# Changes to a minibinder against the UvrC GIY-YIG domain

The target was the GIY-YIG domain of UvrABC system protein C from Christiangramia forsetii.

Target sequence: NSPGVYQYFDKNGKILYVGKAKNLKKRVTSYFNKNHDSHRIGVMVKKICEIKHIVVASETDALLLENNLIKKHQPRFNV

Starting minibinder sequence: PPDISGLPPEERRAAIILRRRDAIERAVRAGDEAATLALLERLTDEQFGIIHPDLIQELFGTADGRFLIRMLNEFLRRRKARQ

Predicted starting complex, target first:
């Protein structure tokens, strides 16, 4: 698996969220046990109209790209 | 499917999510567009929100990951068309 970022876009092409993809395996139950905020996730999920991804050369590049995209776009669903 | 009726409600919910997640992964790795889309269509919004990021992380940067992204976008397109 290669590192990178993925982005969610709404119906108007506006970025909703930027996520960093790691080469880490996580069990679905661990996401569940972290007391997932299903209301916030549900609001975002209903708005997603497109997913794009960008593969990069390293984990460091993925972190930098993620940070730059968050700074530039201030996506509504990033903290 | 295994009988999970005896589990506590949260454990039953988690078991269904894991089963559906694994079925989607198998369909993606098989390159089966129809099966992948049919399985995505069965998901609730909650199940979709939990499952799809896990699969993206598992498959990112591979041919299966590119297939998954394509299927997710087709699913999203179909969902938008129903609105």

All structures and binding outcomes here are predictions drawn from modelled interfaces, not measurements.

## Round 1: Asp45Pro, Ile56Leu, Gln57Glu and Leu76Phe

In the starting binder, Asp45 lay against target Val45 and Lys46, Ile56 against target Tyr6, and Leu76 along target Ile48 to Ile51, while Gln57 only grazed the surface around target Tyr6. Replacing them with proline, leucine, phenylalanine and glutamate, respectively, left the modelled interaction about the same, and the starting design remained the running best.

The new Glu57 hydrogen-bonded to target Tyr6 and formed a salt bridge with target Lys26, whereas Pro45 lost target Val45 and Phe76 lost target Glu50. Gains and losses may have cancelled.

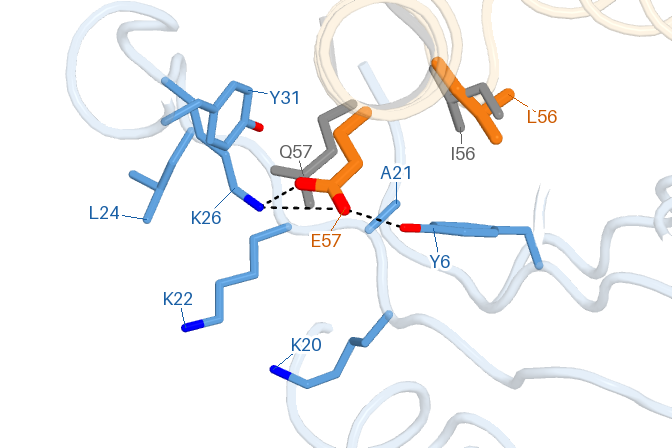
Gln57Glu and Ile56Leu, with old side chains in gray, new ones in orange, and target residues including Tyr6, Ala21 and Lys26 in blue. Throughout, dashed lines are the polar contacts of just the one model drawn; the text follows the consensus of the predictions, so the two can differ.

## Round 2: Arg42Gly, Gln57Glu, Arg70Ala and Lys80Ala

Gln57Glu was combined with the removal of three positive charges from the binder. Arg42 and Arg70 had no stable contact, and Lys80 only brushed target Lys11 and Cys49. This design came out slightly ahead in the prediction, and all four changes were carried forward.

Binder Glu57 hydrogen-bonded to target Tyr6, rested against Ala21 and paired with Arg27. A carboxylate plausibly suited this basic patch, although the round did not separate the four changes.

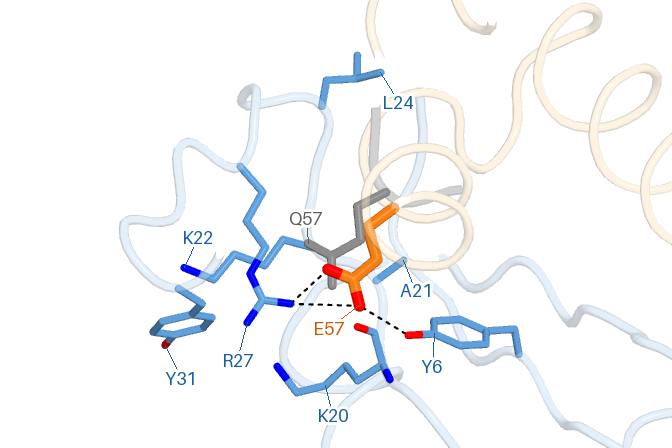
Gln57Glu beside target Tyr6, Ala21 and Arg27.

## Round 3: Pro53Ala

Pro53, in binder helix 3, made only glancing contact with target Tyr6 and Tyr8. With alanine there, the modelled interaction got weaker, so proline was retained.

Ala53 scarcely reached target Tyr8, and binder Glu57 and Phe60 both lost their packing against target Tyr6. Proline restricts the backbone and may have helped to position these neighbours.

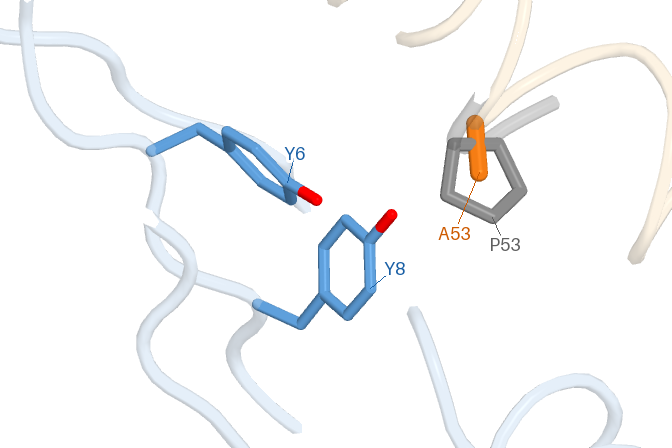
Pro53Ala near target Tyr6 and Tyr8.

## Round 4: Asp45Val, Phe48Ile, His52Val and Leu76Lys

Before these changes, binder Asp45 and Phe48 met target Val45, His52 hydrogen-bonded to target Tyr8, and Leu76 covered target Ile48, Cys49 and Ile51. The variant fell far behind in the prediction and was dropped.

The binder could not be placed reliably, so its new contacts were unknown. A lysine charge on a largely nonpolar patch was one possible cause, but no single change could be blamed.

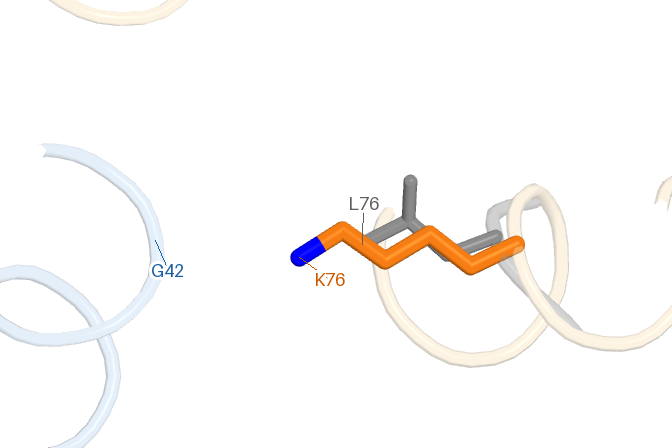
Leu76Lys with target Gly42, the old binder overlaid on the new pose.

## Round 5: His52Tyr, Leu59Gln, Leu72Tyr and Arg79Phe

Binder His52 contacted target Tyr8, Leu59 skimmed target Asn1, Leu72 sat on target Ile51, and Arg79 hydrogen-bonded to the target backbone at Val45 and Ile48. Changing all four made the modelled interaction far weaker, and none was kept.

No trustworthy arrangement of the complex emerged. Phenylalanine cannot supply arginine's side-chain hydrogen bonds, and the tyrosines may have crowded the interface, but these effects were not separated.

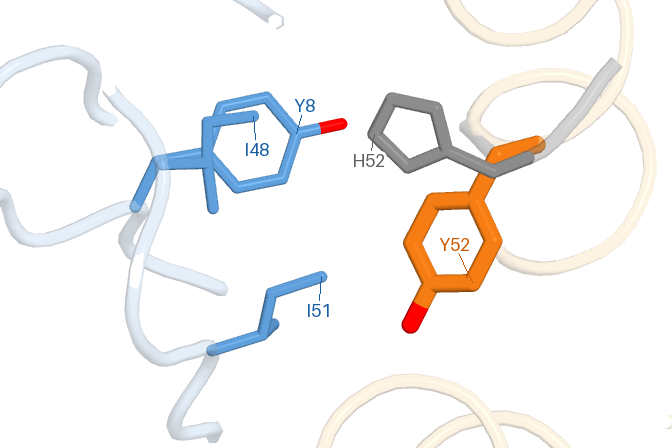
His52Tyr with target Tyr8, Ile48 and Ile51.

## Round 6: Ile56Phe

Binder Ile56, which rested on target Tyr6 and Ile51, was enlarged to phenylalanine. The prediction put this design behind the running best.

Phe56 reached the same target residues, but binder Glu57 lost its hydrogen bond and packing with target Tyr6. Accommodating the ring probably disturbed that neighbouring contact.

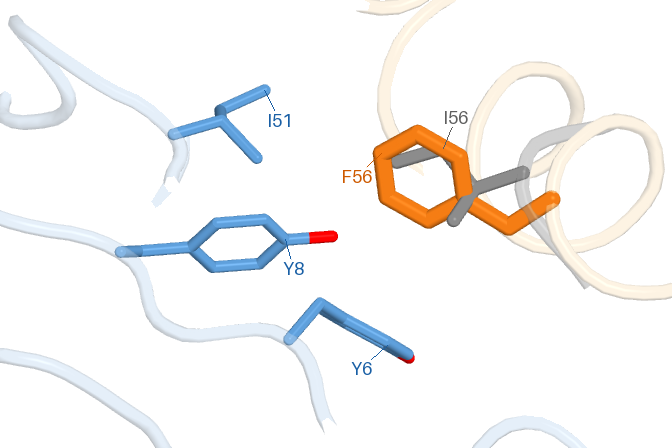
Ile56Phe among target Tyr6, Tyr8 and Ile51.

## Round 7: Leu76Phe

Leu76, in binder helix 4, lay over target Ile48, Cys49 and Ile51. Phenylalanine, now introduced alone, weakened the modelled interaction and was not adopted.

The ring kept those partners without adding any, while binder Ile56 lost contact with target Ile51. The extra bulk may have shifted the helices against the target.

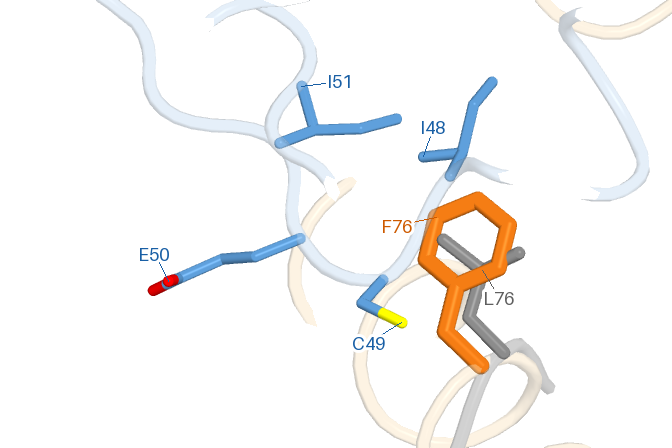
Leu76Phe against target Ile48, Cys49, Glu50 and Ile51.

## Round 8: His52Ala

Binder His52, which packed against target Tyr8 and hydrogen-bonded to it, was shortened to alanine. The modelled interaction got stronger, and this design became the running best.

Ala52 hardly touched target Tyr8, but binder Glu46, Pro53 and Leu76 gained contacts with target Ser38, Tyr6 and Glu50, respectively. A small side chain may have let helix 3 settle more favorably, outweighing the lost hydrogen bond.

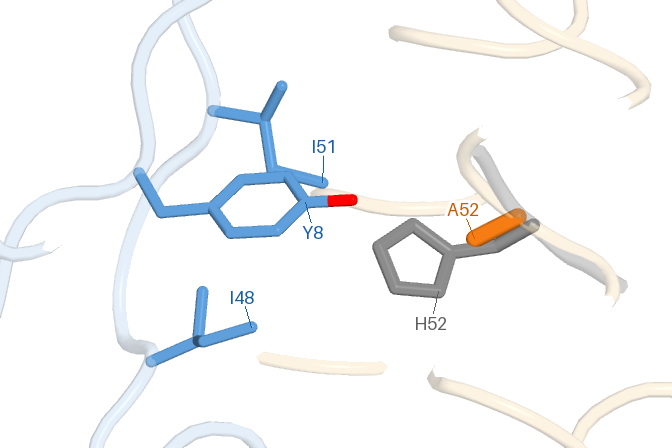
His52Ala near target Tyr8, Ile48 and Ile51.

## Round 9: Asp45Pro

Binder Asp45 touched target Val45 and formed a salt bridge with target Lys46. Substituting proline left the design roughly level in the prediction, and aspartate stayed.

Pro45 lay against target Gly42, Val45 and Lys46. The salt bridge thus appeared replaceable, perhaps because added packing compensated for it.

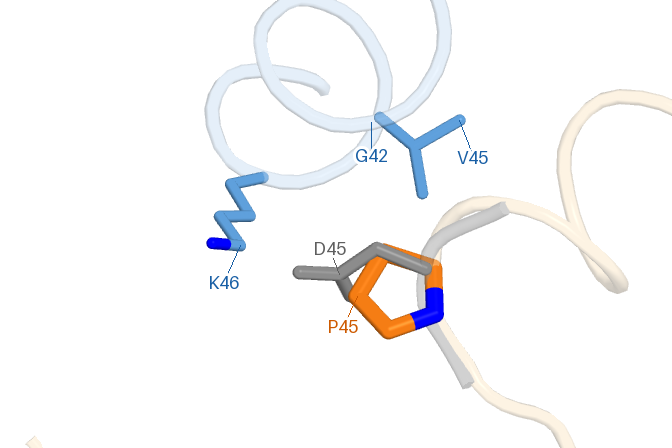
Asp45Pro beside target Gly42, Val45 and Lys46.

## Round 10: Ile56Leu

Binder Ile56, in contact with target Tyr6, was exchanged for its isomer leucine. The result came out far behind in the prediction and was discarded.

Leu56 still met target Tyr6, but that tyrosine lost its packing with binder Pro53 and its hydrogen bond to binder Glu57. As with phenylalanine, departing from isoleucine's shape seemed to unsettle the neighbours. The same change had been part of a neutral combination in round 1, so its cost probably depended on the surrounding sequence.

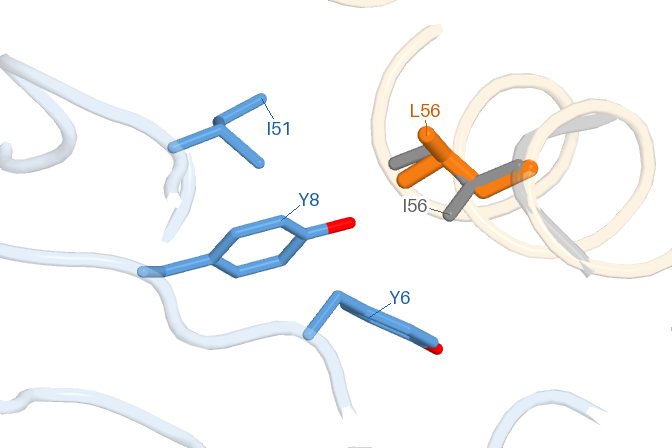
Ile56Leu with target Tyr6, Tyr8 and Ile51.

## Round 11: Arg13Gln

Arg13, in binder helix 1, only brushed target Ser38. Changing it to glutamine gave a weaker modelled interaction, and the running best stood.

Gln13 hydrogen-bonded to target Tyr31, and binder Glu10 gained a salt bridge with target Lys34. However, binder Pro53 and Glu57 lost contacts with target Tyr6, suggesting that helix 1 had gained at the expense of a more valuable site.

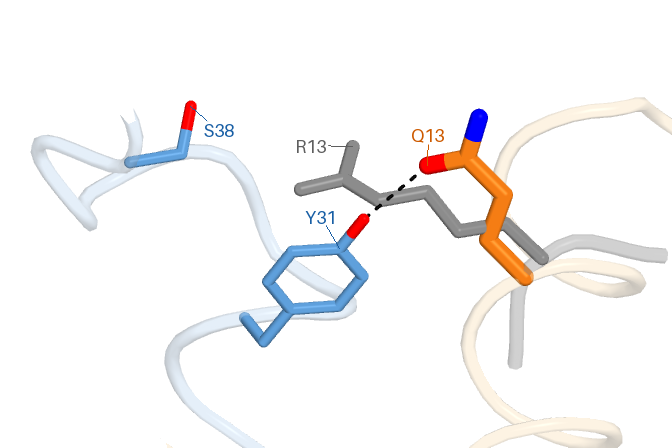
Arg13Gln with target Tyr31 and Ser38.

## Round 12: Glu57Gln

Binder Glu57 hydrogen-bonded to target Tyr6, touched Ala21 and, in the running best, paired with Lys26. When it was returned to glutamine, the design fell behind in the prediction, so glutamate was kept.

Gln57 still touched target Ala21 and hydrogen-bonded to Arg27, but lacked the Tyr6 contacts and the salt bridge. This isolated reversal supported a role for the carboxylate in the gain of round 2.

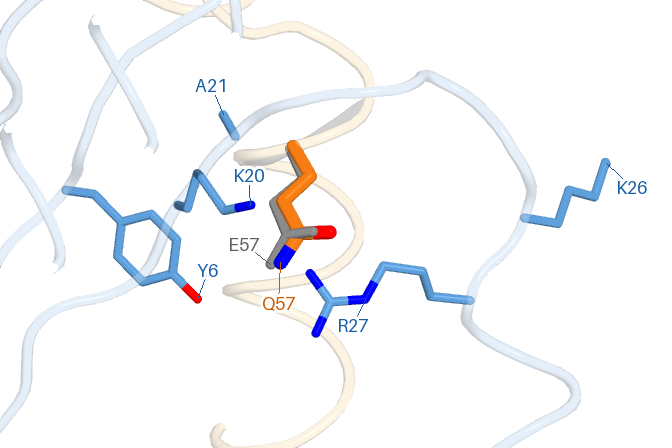
Glu57Gln among target Tyr6, Ala21, Lys26 and Arg27.

## Round 13: Pro53Phe

Phenylalanine replaced binder Pro53, which by now rested on target Tyr6. The modelled interaction became much weaker, and the change was rejected.

Phe53 reached target Tyr6, Tyr8, Tyr17, Ile41 and Met44, but binder Ala14, Leu18 and Ile50 lost target Phe32, Val28 and Tyr31, respectively. Since both a smaller and a larger residue had lost ground, proline's particular geometry probably mattered more than local contact area.

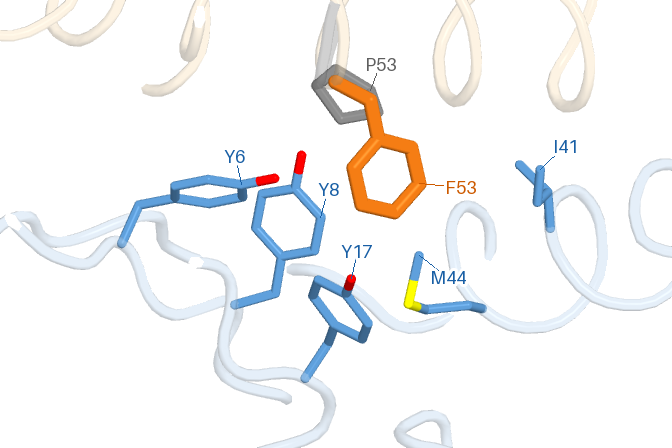
Pro53Phe with target Tyr6, Tyr8, Tyr17, Ile41 and Met44.

## Round 14: Gly49Met, Ile50Tyr, Ile69Ser and Arg79Glu

Binder Gly49 lay just within reach of target Ile41 and Val45, Ile50 met target Tyr31, Ile69 met target His53, and Arg79 bonded to the target backbone. With all four replaced, the design trailed far behind in the prediction and was set aside.

Its placement was too uncertain to assign contacts. Glutamate cannot donate hydrogen bonds to backbone carbonyls, though added bulk at binder positions 49 and 50, or reduced packing at 69, could also have contributed.

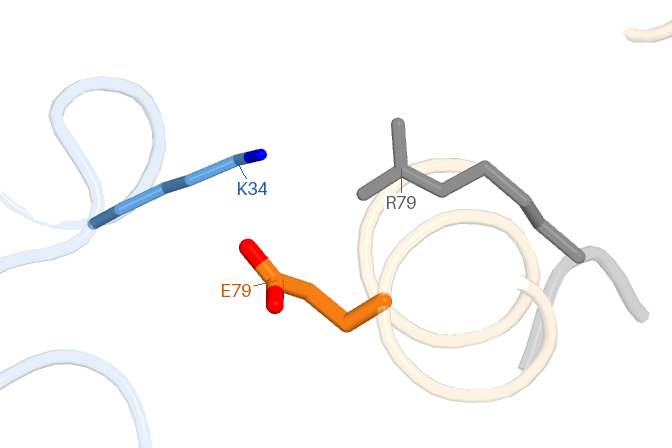
Arg79Glu with target Lys34, the old binder superimposed on the new pose.

## Round 15: Leu18Phe

Leu18, in binder helix 1, leaned on target Val28. Phenylalanine made no appreciable difference to the modelled interaction and was not carried forward.

Phe18 spread across target Val28, Tyr31 and Phe32. Binder Arg21 gained a hydrogen bond to target Tyr31 but also approached the like charge of target Lys26, which may have offset the added contacts.

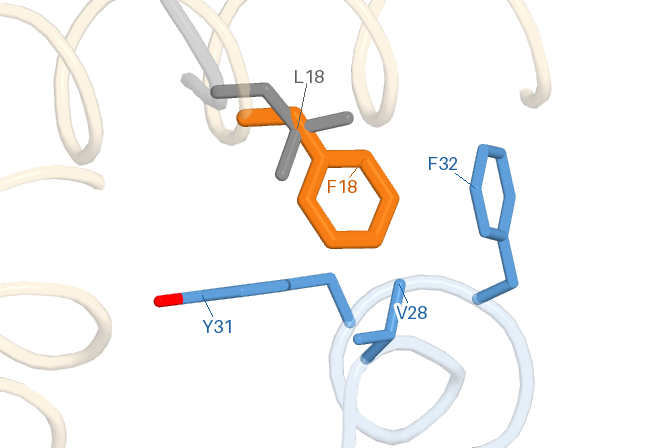
Leu18Phe beside target Val28, Tyr31 and Phe32.

## Round 16: Asp45Leu, Glu58Ser, Phe60Asn and Arg79Glu

Phe60, in a binder loop, nestled among target Pro3 to Tyr6, Ala21 and His53 to Val55. Binder Glu58 made a backbone hydrogen bond with target Asn1, while Asp45 and Arg79 engaged target Val45 and Lys46. Together the four replacements weakened the modelled interaction, leaving the running best in place.

Asn60 kept the backbone bond with target Ser2 and added hydrogen bonds to Ser2, Pro3 and His53, but the ring's packing was gone. Leu45 touched target Gly42 and Val45, Ser58 only grazed target Asn1, and Glu79 had no lasting partner. The new polar contacts apparently did not repay the combined losses.

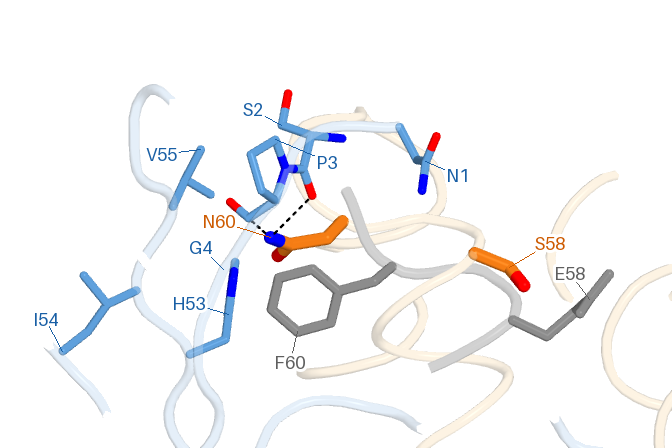
Phe60Asn and Glu58Ser with target Asn1 to Gly4 and His53 to Val55.

## Round 17: Leu18Ala

Binder Leu18, still against target Val28, was trimmed to alanine. This design came out ahead in the prediction and became the running best.

Binder Ala18 and Ala14 now met target Tyr31, Glu11 reached target Phe32, and Glu57 gained a backbone hydrogen bond with target Asn1. Alanine may have seated helix 1 better against the aromatic pair. Because phenylalanine had been tolerated, simple crowding was unlikely to be the whole explanation.

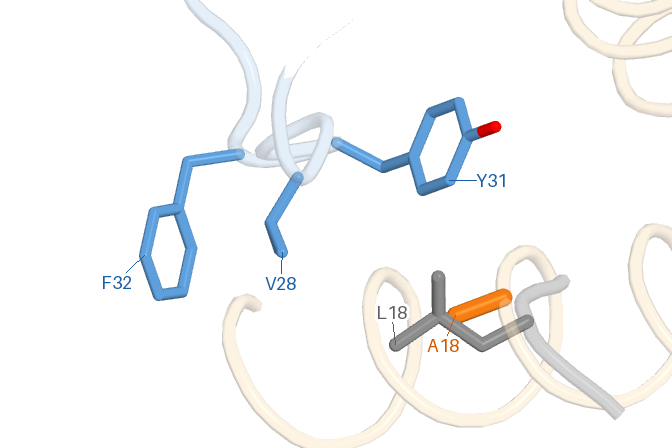
Leu18Ala near target Val28, Tyr31 and Phe32.

## The final design

The best design overall came from round 17 and carried Leu18Ala, Arg42Gly, His52Ala, Gln57Glu, Arg70Ala and Lys80Ala. It came out far ahead of the starting design in the prediction, with a confidently modelled interface.

Final sequence: PPDISGLPPEERRAAIIARRRDAIERAVRAGDEAATLALLEGLTDEQFGIIAPDLIEELFGTADGRFLIAMLNEFLRRRAARQ

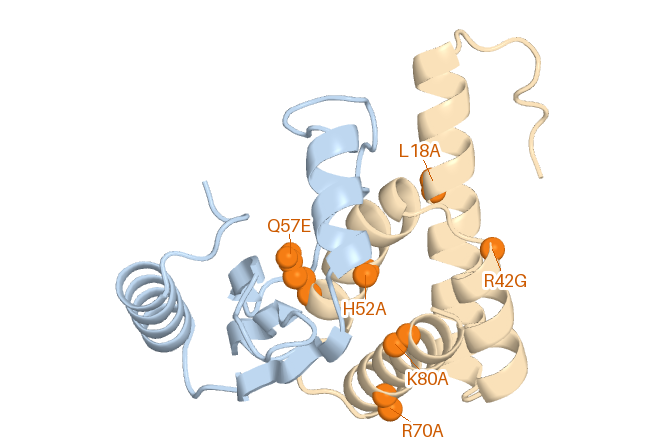
The whole final complex, with the target in pale blue, the binder in pale orange, and side chains that differ from the start as orange spheres.

## What the target wants from a binder

The predictions favored a closely fitted group around target Tyr6: proline at binder position 53, isoleucine at 56, and glutamate at 57, able to hydrogen-bond to the tyrosine near a basic patch. Alanine was favored at binder position 52, facing target Tyr8, and at 18, facing target Tyr31. Binder position 45 accepted aspartate or proline.

The rest of the modelled interface rested largely on nonpolar binder side chains: Phe60 between the target's N-terminal segment and His53 to Val55, Phe48 on target Val45, Ile50 on target Tyr31, and Ile69, Leu72 and Leu76 along target Ile48 to His53. Binder Asn73 and Arg79 added hydrogen bonds to the target backbone. Of these positions only 76 was changed alone, with leucine preferred to phenylalanine. Every design lacking Arg79 fell behind in the prediction, but each also carried other changes.

The predictions argued against phenylalanine at binder positions 53, 56 and 76, against treating leucine as equivalent to isoleucine at 56, and against neutralizing Glu57. They also disfavored contacts gained elsewhere, as with Arg13Gln, when those around target Tyr6 were lost in exchange.